# Antibody replacements against a DUF4129 domain-containing protein

The target, a DUF4129 domain-containing protein from Chryseobacterium: MKFEKSGDFRSAVRYQFLFVLKKLSDKKLITWNPEKTNKDYVAELQTSHLKNAFYDLSYIFDYVWYGEFTIDEESYIKFKNQYQSFKA

The starting Fv (chains numbered sequentially; H: marks heavy, L: light, and target residues have no prefix): VH: QVQLQQPGAELVKPGTSMKLSCKASGYSFTTYAIHWVKQRPGQGLEWIGMILPTLGLIKYNENFKSKATLTVDKSSSTAYMQFSSLTSEDSAVYYCVREGRTYGPYPNPFGYWGQGTTLTVSS VL: DIVLTQSPASLAVSLGQRATISCRASESLLFRGENYLHWYQQKPGQPPKLLIFRASNLQSGIPVRFSGSGSRTDFTLTINPVEADDVATYYCHQNIGLPSTFGSGTKLEIK

Backbone model:
Amino acid sequence: MKFEKSGDFRSAVRYQFLFVLKKLSDKKLITWNPEKTNKDYVAELQTSHLKNAFYDLSYIFDYVWYGEFTIDEESYIKFKNQYQSFKA
Amino acid sequence: QVQLQQPGAELVKPGTSMKLSCKASGYSFTTYAIHWVKQRPGQGLEWIGMILPTLGLIKYNENFKSKATLTVDKSSSTAYMQFSSLTSEDSAVYYCVREGRTYGPYPNPFGYWGQGTTLTVSS
Amino acid sequence: DIVLTQSPASLAVSLGQRATISCRASESLLFRGENYLHWYQQKPGQPPKLLIFRASNLQSGIPVRFSGSGSRTDFTLTINPVEADDVATYYCHQNIGLPSTFGSGTKLEIK
């Protein structure tokens, strides 16, 4: 939560994605484990709606985290809004 | 179904600029990257670059960085590639491509291809 | 740039036989346990079509007679048995390095 204030938007993006995983785990839709990948979580989700919605978020996260892009505040706000609208 | 619509052919004169279009449908346009690929007759495939519309992130092949500009119009779900100062070496088929949904880790293969635009640069 | 070297440049195979196409990368394509080498089929007047992704995964809708194998720098596309519909040019592709690059292609013909 402090990454937004420090301007570390890549870490802030990662934190927002982890919050989505927490929502899914709290609803018992997945079992969270630091050794799992996004593929593992997609496989655990029961409906095509949830699989597709989660995959779309993980796709954006993967580009930000692994895609060697610089994230500015404007781009981060767009990302955050999409993640906060996710409903399990 | 995912569809990427491109004009079939464009004929232009050298030294002009040109904007090729790629109209997307059947998916959430802003979520997925669009790539552009060049193919000259009898030649292989060359990756030009990509744009991720959600965040406005762009990468170019260095060989095309001074030749092509990638943009999107989110309201019309359309990706564009604009050429500067066309030459005969720009004559080729140009594909727009969306990444496939593999549910696997980044990066994804090129799963959905437009039909291609045949660009002819002729005096 | 990662160079992908395909061999052979052209291949003639009898119907019902096995076709084997090689792709060698100038650098390892292994990243986080996956090999980012993909195979496409292209028929004249058509865009490329994805066959195999990440070395060995069969794309949905592609017949099981297509298969991929290999790791790191050495990869193979196998078509067994070859059918008339398989006459096309085949390309390998890597997308882990920048820029993304393709092999020069292998033209498959029926003997």
């Amino acid at each position: 939560m402090k990454f937004e204030k420090s301007g570390d938007f890549r870490s802030a993006v990662r934190y927002q994605f982890l919050f989505v995983l927490k929502k899914l785990s709290d609803k018992k839709l997945i079992t969270w484990n630091p050794e799992k990948t996004n593929k593992d979580y997609v496989a655990e989700l029961q409906t095509s709606h949830l699989k597709n919605a989660f995959y779309d978020l993980s796709y954006i996260f993967d580009y930000v985290w692994y895609g060697e892009f610089t994230i500015d505040e404007e781009s981060y706000i767009k990302f955050k809004n999409q993640y906060q609208s996710f409903k399990a | 179904q995912v569809q990427l619509q491109q004009p079939g052919a464009e004929l232009v004169k050298p030294g002009t600029s040109m904007k090729l279009s790629c109209k997307a449908s059947g998916y959430s346009f802003t979520t997925y990257a669009i790539h552009w690929v060049k193919q000259r007759p009898g030649q292989g495939l060359e990756w030009i670059g990509m744009i991720l519309p959600t965040l406005g992130l762009i990468k170019y092949n260095e060989n095309f960085k001074s030749k092509a500009t990638l943009t999107v119009d989110k309201s019309s779900s359309t990706a564009y590639m604009q050429f500067s100062s066309l030459t005969s070496e720009d004559s080729a088929v140009y594909y727009c491509v969306r990444e496939g949904r593999t549910y696997g880790p980044y990066p994804n293969p090129f799963g959905y291809w437009g039909q291609g635009t045949t660009l002819t640069v002729s005096s | 740039d990662i160079v992908l070297t395909q061999s052979p440049a052209s291949l003639a195979v009898s119907l019902g036989q096995r076709a084997t196409i090689s792709c060698r990368a100038s650098e390892s394509l292994l990243f986080r346990g996956e090999n980012y080498l993909h195979w496409y089929q292209q028929k004249p007047g058509q865009p490329p079509k994805l066959l195999i992704f990440r070395a060995s995964n069969l794309q949905s809708g592609i017949p099981v007679r297509f298969s991929g194998s290999g790791s790191r720098t050495d990869f193979t596309l196998t078509i067994n048995p070859v059918e008339a519909d398989d006459v096309a040019t085949y390309y390998c592709h890597q997308n882990i390095g920048l820029p993304s690059t393709f092999g020069s292609g292998t033209k498959l013909e029926i003997k």

Every structure and binding effect described here is computed, not measured.

## Round 1: H:Tyr103→Glu + H:Gly104→Asp

In CDR-H3, H:Tyr103 lies against Val42 and Tyr55 and hydrogen-bonds to Asn52, while H:Gly104 grazes Tyr55. How do these replacements affect the predicted favourability of binding?

Prediction: It goes up sharply, and this design becomes the reference. Both new residues rest against Lys39, and the H:Asp104 backbone hydrogen-bonds to Tyr55. Negative charge probably suits the lysine, though neither replacement can be credited alone.

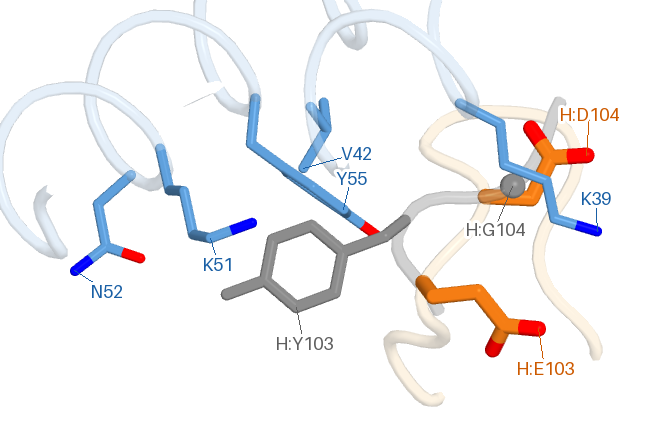
H:Tyr103→Glu + H:Gly104→Asp near Lys39 and Tyr55, with old side chains gray, new ones orange and target residues blue. These views use one predicted model apiece and draw its polar contacts as dashes; a bond that most other predictions lack is treated as absent in the text.

## Round 2: H:Thr31→Ile + H:Pro105→Gly

H:Thr31 in CDR-H1 brushes Tyr59, and H:Pro105 in CDR-H3 nestles among Lys39, Tyr55, Ser58 and Tyr59. What does this pair do to modelled affinity?

Prediction: It lowers it, so the reference stays. H:Ile31 reaches Asp56, Tyr59 and Ile60, but H:Gly105 only skims Asp62, and the H:Arg101 salt bridge to Asp56 disappears. Losing proline's packing and rigidity may outweigh what isoleucine adds.

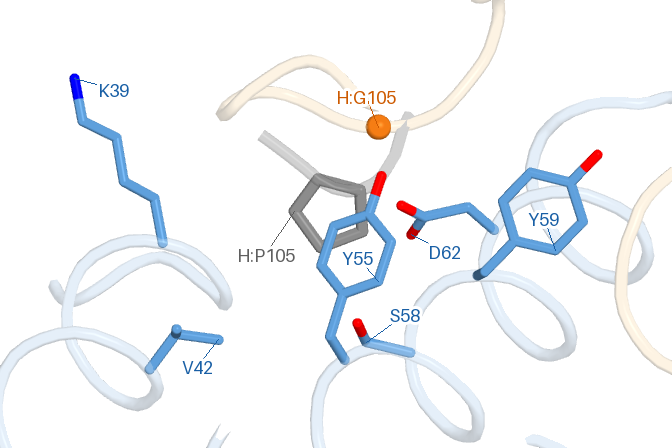
H:Pro105→Gly with Lys39, Tyr55, Ser58 and Tyr59.

## Round 3: H:Ile58→Val + H:Arg101→Pro

H:Ile58 in CDR-H2 hardly meets Phe69, whereas H:Arg101 in CDR-H3 leans on Tyr55 and pairs with Asp56. Is predicted binding lost with these replacements?

Prediction: Yes, it declines steeply, and neither is kept. H:Val58 remains peripheral, while H:Pro101 makes no lasting contact. The missing salt bridge is a likely cause, and proline may also distort the loop.

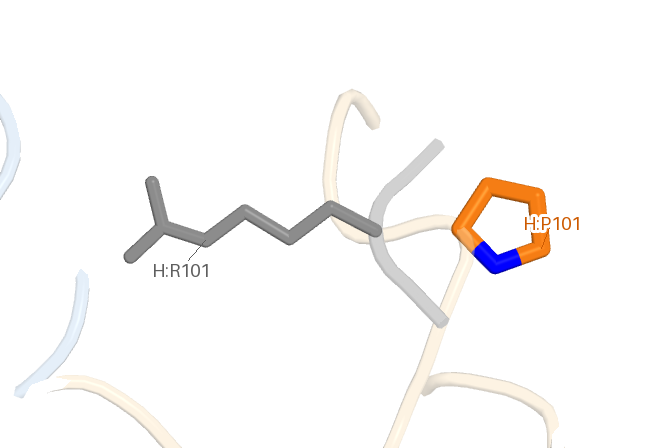
H:Arg101→Pro, with the old binder laid onto the new pose and no target residue near enough to draw.

## Round 4: H:Thr31→Ile + H:Thr54→Val + H:Glu103→Asp

H:Thr31 brushes Tyr59, H:Thr54 in CDR-H2 just reaches Ile60, Lys78 and Gln82, and H:Glu103 rests on Lys39. True or false: these replacements are expected to cost some binding.

Prediction: False; binding is gained, and this becomes the reference. H:Ile31 settles against Tyr59, H:Val54 meets Ile60 and Gln82, and H:Asp103 forms a salt bridge with Lys39. H:Pro105 also reaches Asn38. Added nonpolar packing and a better placed carboxylate may both contribute.

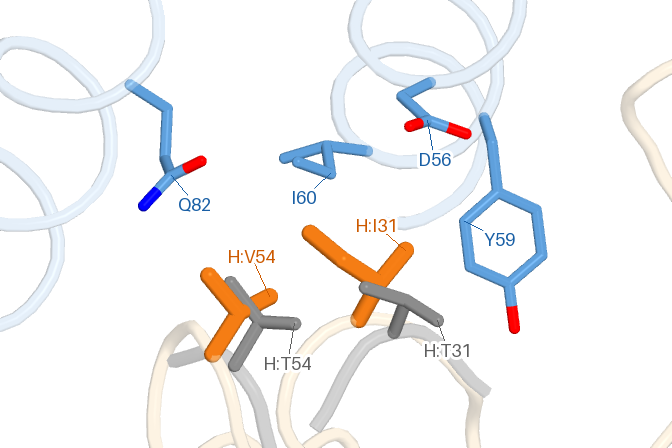
H:Thr54→Val + H:Thr31→Ile with Tyr59, Ile60 and Gln82.

## Round 5: H:Glu99→Phe + L:Phe31→Arg

H:Glu99 in CDR-H3 touches and hydrogen-bonds to Tyr59 and Tyr63, while L:Phe31 in CDR-L1 sits against Tyr66. How does the computed favourability of binding respond?

Prediction: It falls greatly, and the reference stands. The variant cannot be placed reliably on the target, so its contacts are unknown. Phenylalanine cannot reproduce glutamate's hydrogen bonds, which may matter, as may losing the aromatic partner of Tyr66.

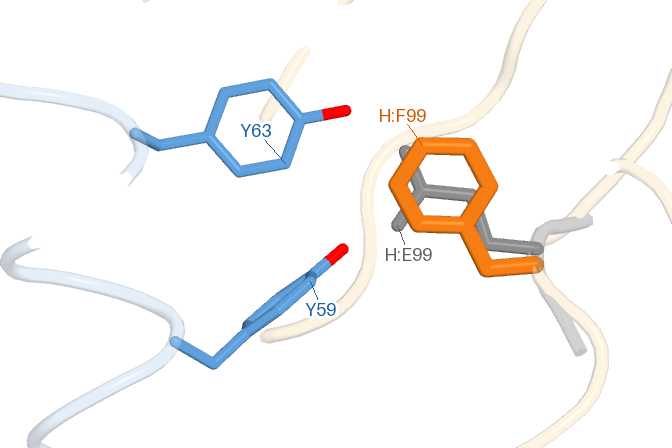
H:Glu99→Phe with Tyr59 and Tyr63, the variant laid onto the earlier design's pose.

## Round 6: H:Arg101→Tyr + H:Asn108→Leu

H:Arg101 now hydrogen-bonds to Asn52 besides engaging Tyr55 and Asp56. H:Asn108, also in CDR-H3, grazes Tyr55 and Tyr59. What do these replacements do to predicted affinity?

Prediction: They lower it and are dropped. H:Leu108 presses against Tyr59, but H:Tyr101 finds no stable partner, and H:Asp104 loses its backbone bond to Tyr55. A neutral ring seems a poor substitute for a positive charge beside Asp56.

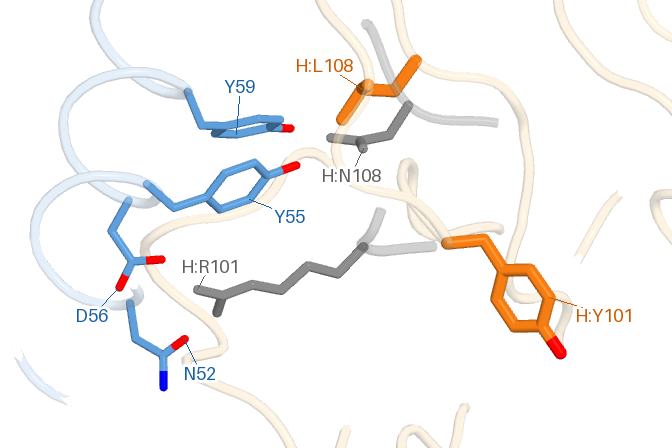
H:Arg101→Tyr + H:Asn108→Leu with Asn52, Tyr55, Asp56 and Tyr59.

## Round 7: H:Leu52→Phe + H:Leu57→Gln

In CDR-H2, H:Leu52 contacts Tyr59 and Tyr63, and H:Leu57 covers Phe69 and Ile71. Is modelled binding lost with this pair?

Prediction: Yes, it declines, leaving the reference unchanged. H:Phe52 adds Ile60 and Phe69, while H:Gln57 trades Ile71 for a hydrogen bond to Ser75. Elsewhere, H:Leu55 leaves Ile60 and the H:Arg101 salt bridge breaks. The larger ring may displace its neighbours, and glutamine may suit this nonpolar patch less well.

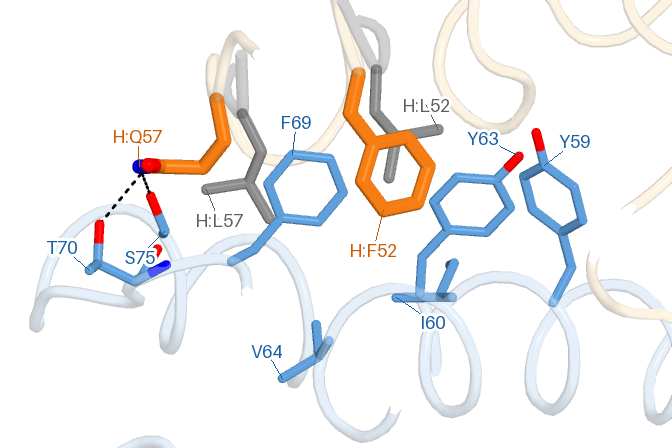
H:Leu57→Gln + H:Leu52→Phe with Tyr59, Ile60, Tyr63, Phe69 and Ser75.

## Round 8: H:Thr102→Glu + L:Glu34→Gln

The backbone of H:Thr102 in CDR-H3 hydrogen-bonds to Tyr55, and L:Glu34 in CDR-L1 forms a salt bridge with Lys39. True or false: these replacements would cost some predicted binding.

Prediction: True; much is lost, and both are discarded. No dependable pose emerges, so contacts cannot explain the result. Neutralising a partner of Lys39 could hurt, as could adding an acid beside H:Asp103 and H:Asp104.

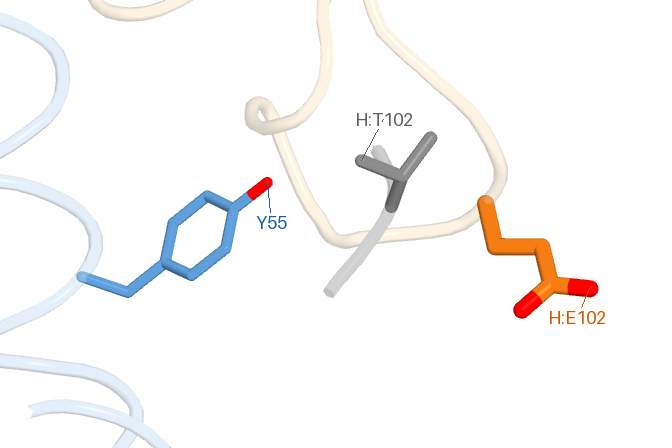
H:Thr102→Glu with Tyr55, the variant laid onto the earlier design's pose.

## Round 9: H:Asp104→Asn + L:Glu34→Asn

H:Asp104 touches Lys39 and bonds to Tyr55 through its backbone, while L:Glu34 pairs with the same lysine. How is the predicted favourability of binding affected?

Prediction: It goes down, so the reference holds. H:Asn104 only skims Tyr55, L:Asn34 has no persistent contact, and the H:Arg101 salt bridge is lost. Amides keep polarity but not charge, suggesting that charge matters around Lys39.

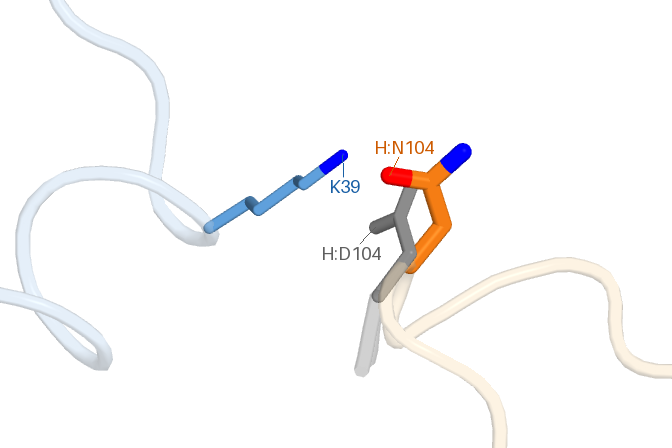
H:Asp104→Asn with Lys39.

## Round 10: H:Thr102→Trp + H:Asn108→Leu

H:Thr102 holds Tyr55 through a backbone hydrogen bond, and H:Asn108 lightly touches Tyr55 and Tyr59. What does this pair do to computed affinity?

Prediction: It lowers it and is not carried forward. H:Trp102 lies against Tyr55 without the hydrogen bond, and H:Leu108 meets Tyr59. As in round 6, H:Ile31 and H:Glu99 lose their packing against Tyr59, so leucine may compete with them for that ring. The H:Arg101 salt bridge also goes.

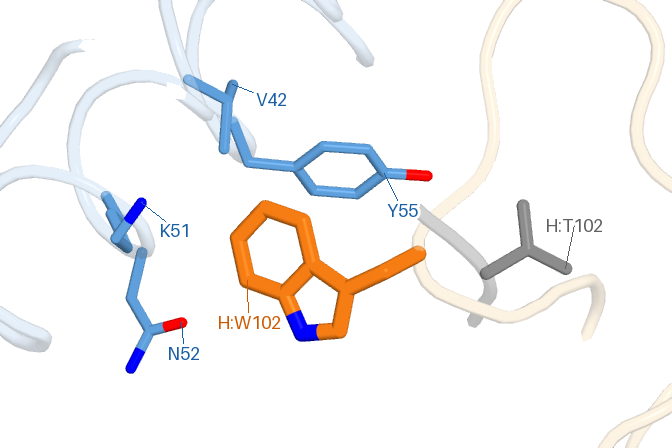
H:Thr102→Trp with Val42, Lys51, Asn52 and Tyr55.

## Round 11: H:Pro105→Ile + L:Phe31→Glu

H:Pro105 fits among Asn38, Lys39, Tyr55, Ser58 and Tyr59, and L:Phe31 rests on Tyr66. Is predicted binding lost here?

Prediction: Yes, it declines sharply, and the reference remains. Neither new residue keeps a steady hold on the target. Hydrophobicity alone apparently cannot replace proline's shape, though exchanging the aromatic ring beside Tyr66 for an acid may share the blame.

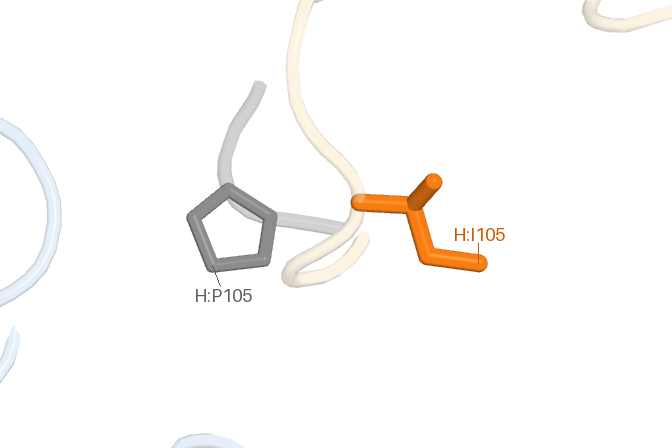
H:Pro105→Ile, with the old binder laid onto the new pose and no target residue near enough to draw.

## Round 12: H:Leu57→Asp + H:Tyr106→Phe

H:Leu57 covers Phe69 and Ile71, while H:Tyr106 in CDR-H3 lies along Asp62, Tyr63 and Tyr66. True or false: this pair is expected to cost some binding.

Prediction: True; binding is lost, and neither is kept. H:Phe106 retains the tyrosine's partners. H:Asp57 keeps Phe69 but leaves Ile71 for Thr70, hydrogen-bonding to its backbone. As with glutamine in round 7, a new hydrogen bond may not repay the loss of leucine's nonpolar packing, though the missing tyrosine hydroxyl could also matter.

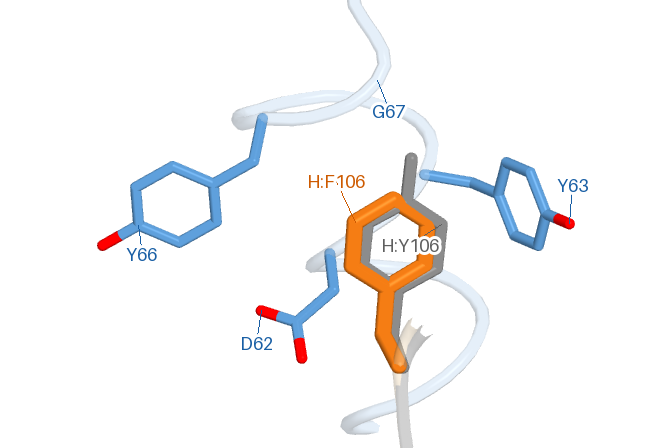
H:Tyr106→Phe with Asp62, Tyr63 and Tyr66.

## Round 13: H:Asp103→Gln + L:Arg32→Tyr

H:Asp103 forms a salt bridge with Lys39. L:Arg32 in CDR-L1 forms another with Asp62 and touches Thr37. How does the modelled favourability of binding change?

Prediction: It drops greatly, so the reference stays. H:Gln103 still touches Lys39 and L:Tyr32 meets Tyr66, but the salt bridges are gone. Neutral packing probably cannot make up for the charge pairing.

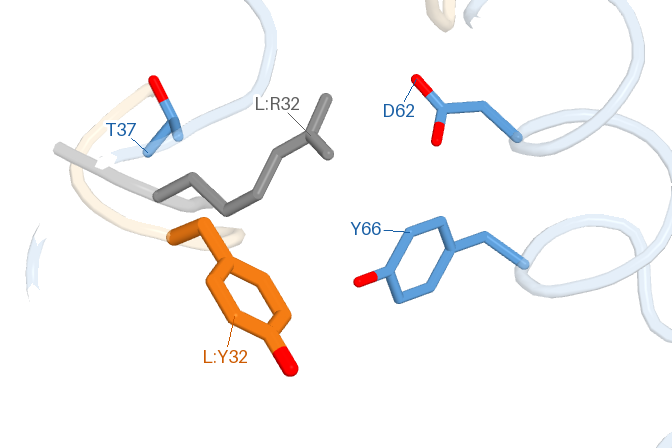
L:Arg32→Tyr with Thr37, Asp62 and Tyr66.

## Round 14: H:Arg101→Ser + H:Thr102→Tyr

H:Arg101 engages Asn52, Tyr55 and Asp56, and the H:Thr102 backbone bonds to Tyr55. What do these replacements do to predicted affinity?

Prediction: They lower it greatly and are set aside. H:Ser101 merely brushes Tyr55, H:Tyr102 has no consistent contact, and H:Asp104 loses its backbone bond. Serine lacks arginine's reach and charge, and the pair may loosen this whole stretch of loop.

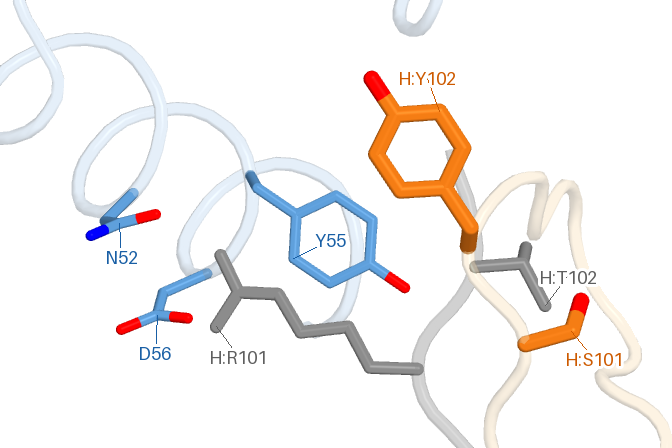
H:Thr102→Tyr + H:Arg101→Ser with Asn52, Tyr55 and Asp56.

## Round 15: H:Ala33→Pro + H:Arg101→Pro + H:Asp104→Gly

H:Ala33 in CDR-H1 touches Tyr63 and bonds to Tyr59 through its backbone. H:Arg101 holds Asn52, Tyr55 and Asp56, and H:Asp104 meets Lys39 and Tyr55. Is computed binding lost with these replacements?

Prediction: Yes, it declines steeply, and the reference stands. H:Pro33 keeps Tyr63 but loses the hydrogen bond, plausibly because proline has no backbone NH. H:Pro101 and H:Gly104 both disengage, so any of the replacements could contribute.

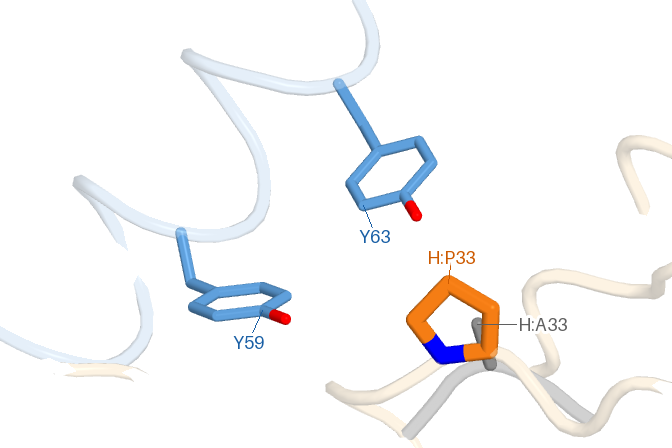
H:Ala33→Pro with Tyr59 and Tyr63.

## The resulting design

The best design is the reference from round 4, predicted to bind far better than the start. It carries H:Thr31→Ile + H:Thr54→Val + H:Tyr103→Asp + H:Gly104→Asp, and its interface is modelled with moderate confidence.

Its sequence: VH: QVQLQQPGAELVKPGTSMKLSCKASGYSFTIYAIHWVKQRPGQGLEWIGMILPVLGLIKYNENFKSKATLTVDKSSSTAYMQFSSLTSEDSAVYYCVREGRTDDPYPNPFGYWGQGTTLTVSS VL: DIVLTQSPASLAVSLGQRATISCRASESLLFRGENYLHWYQQKPGQPPKLLIFRASNLQSGIPVRFSGSGSRTDFTLTINPVEADDVATYYCHQNIGLPSTFGSGTKLEIK

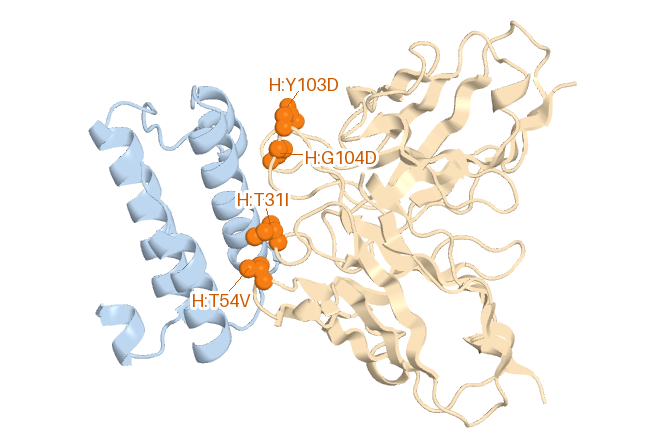
The whole final complex, with the target pale blue, the binder pale orange and side chains that differ from the start as orange spheres.

## What this target wants

Because replacements always come in groups, preferences at single positions are inferences. The predictions favour matched charges: acids at H:103, H:104 and L:34 around Lys39, and arginines at H:101 and L:32 facing Asp56 and Asp62 respectively.

Along the target's tyrosines, they favour keeping the hydrogen bonds of H:Glu99 and of the H:Ala33 and H:Thr102 backbones, the compact ring of H:Pro105, and the aromatic side chains of H:Tyr106 and L:Phe31. Aliphatic residues at H:31, H:52, H:54 and H:57 appear to suit the surface formed by Tyr59, Ile60, Tyr63, Phe69 and Ile71.

The predictions disfavour neutralising the salt bridges, adding or removing CDR-H3 prolines at the positions tried, making H:57 polar, and introducing larger nonpolar groups at H:52, H:102 or H:108, where new contacts come with the loss of existing ones.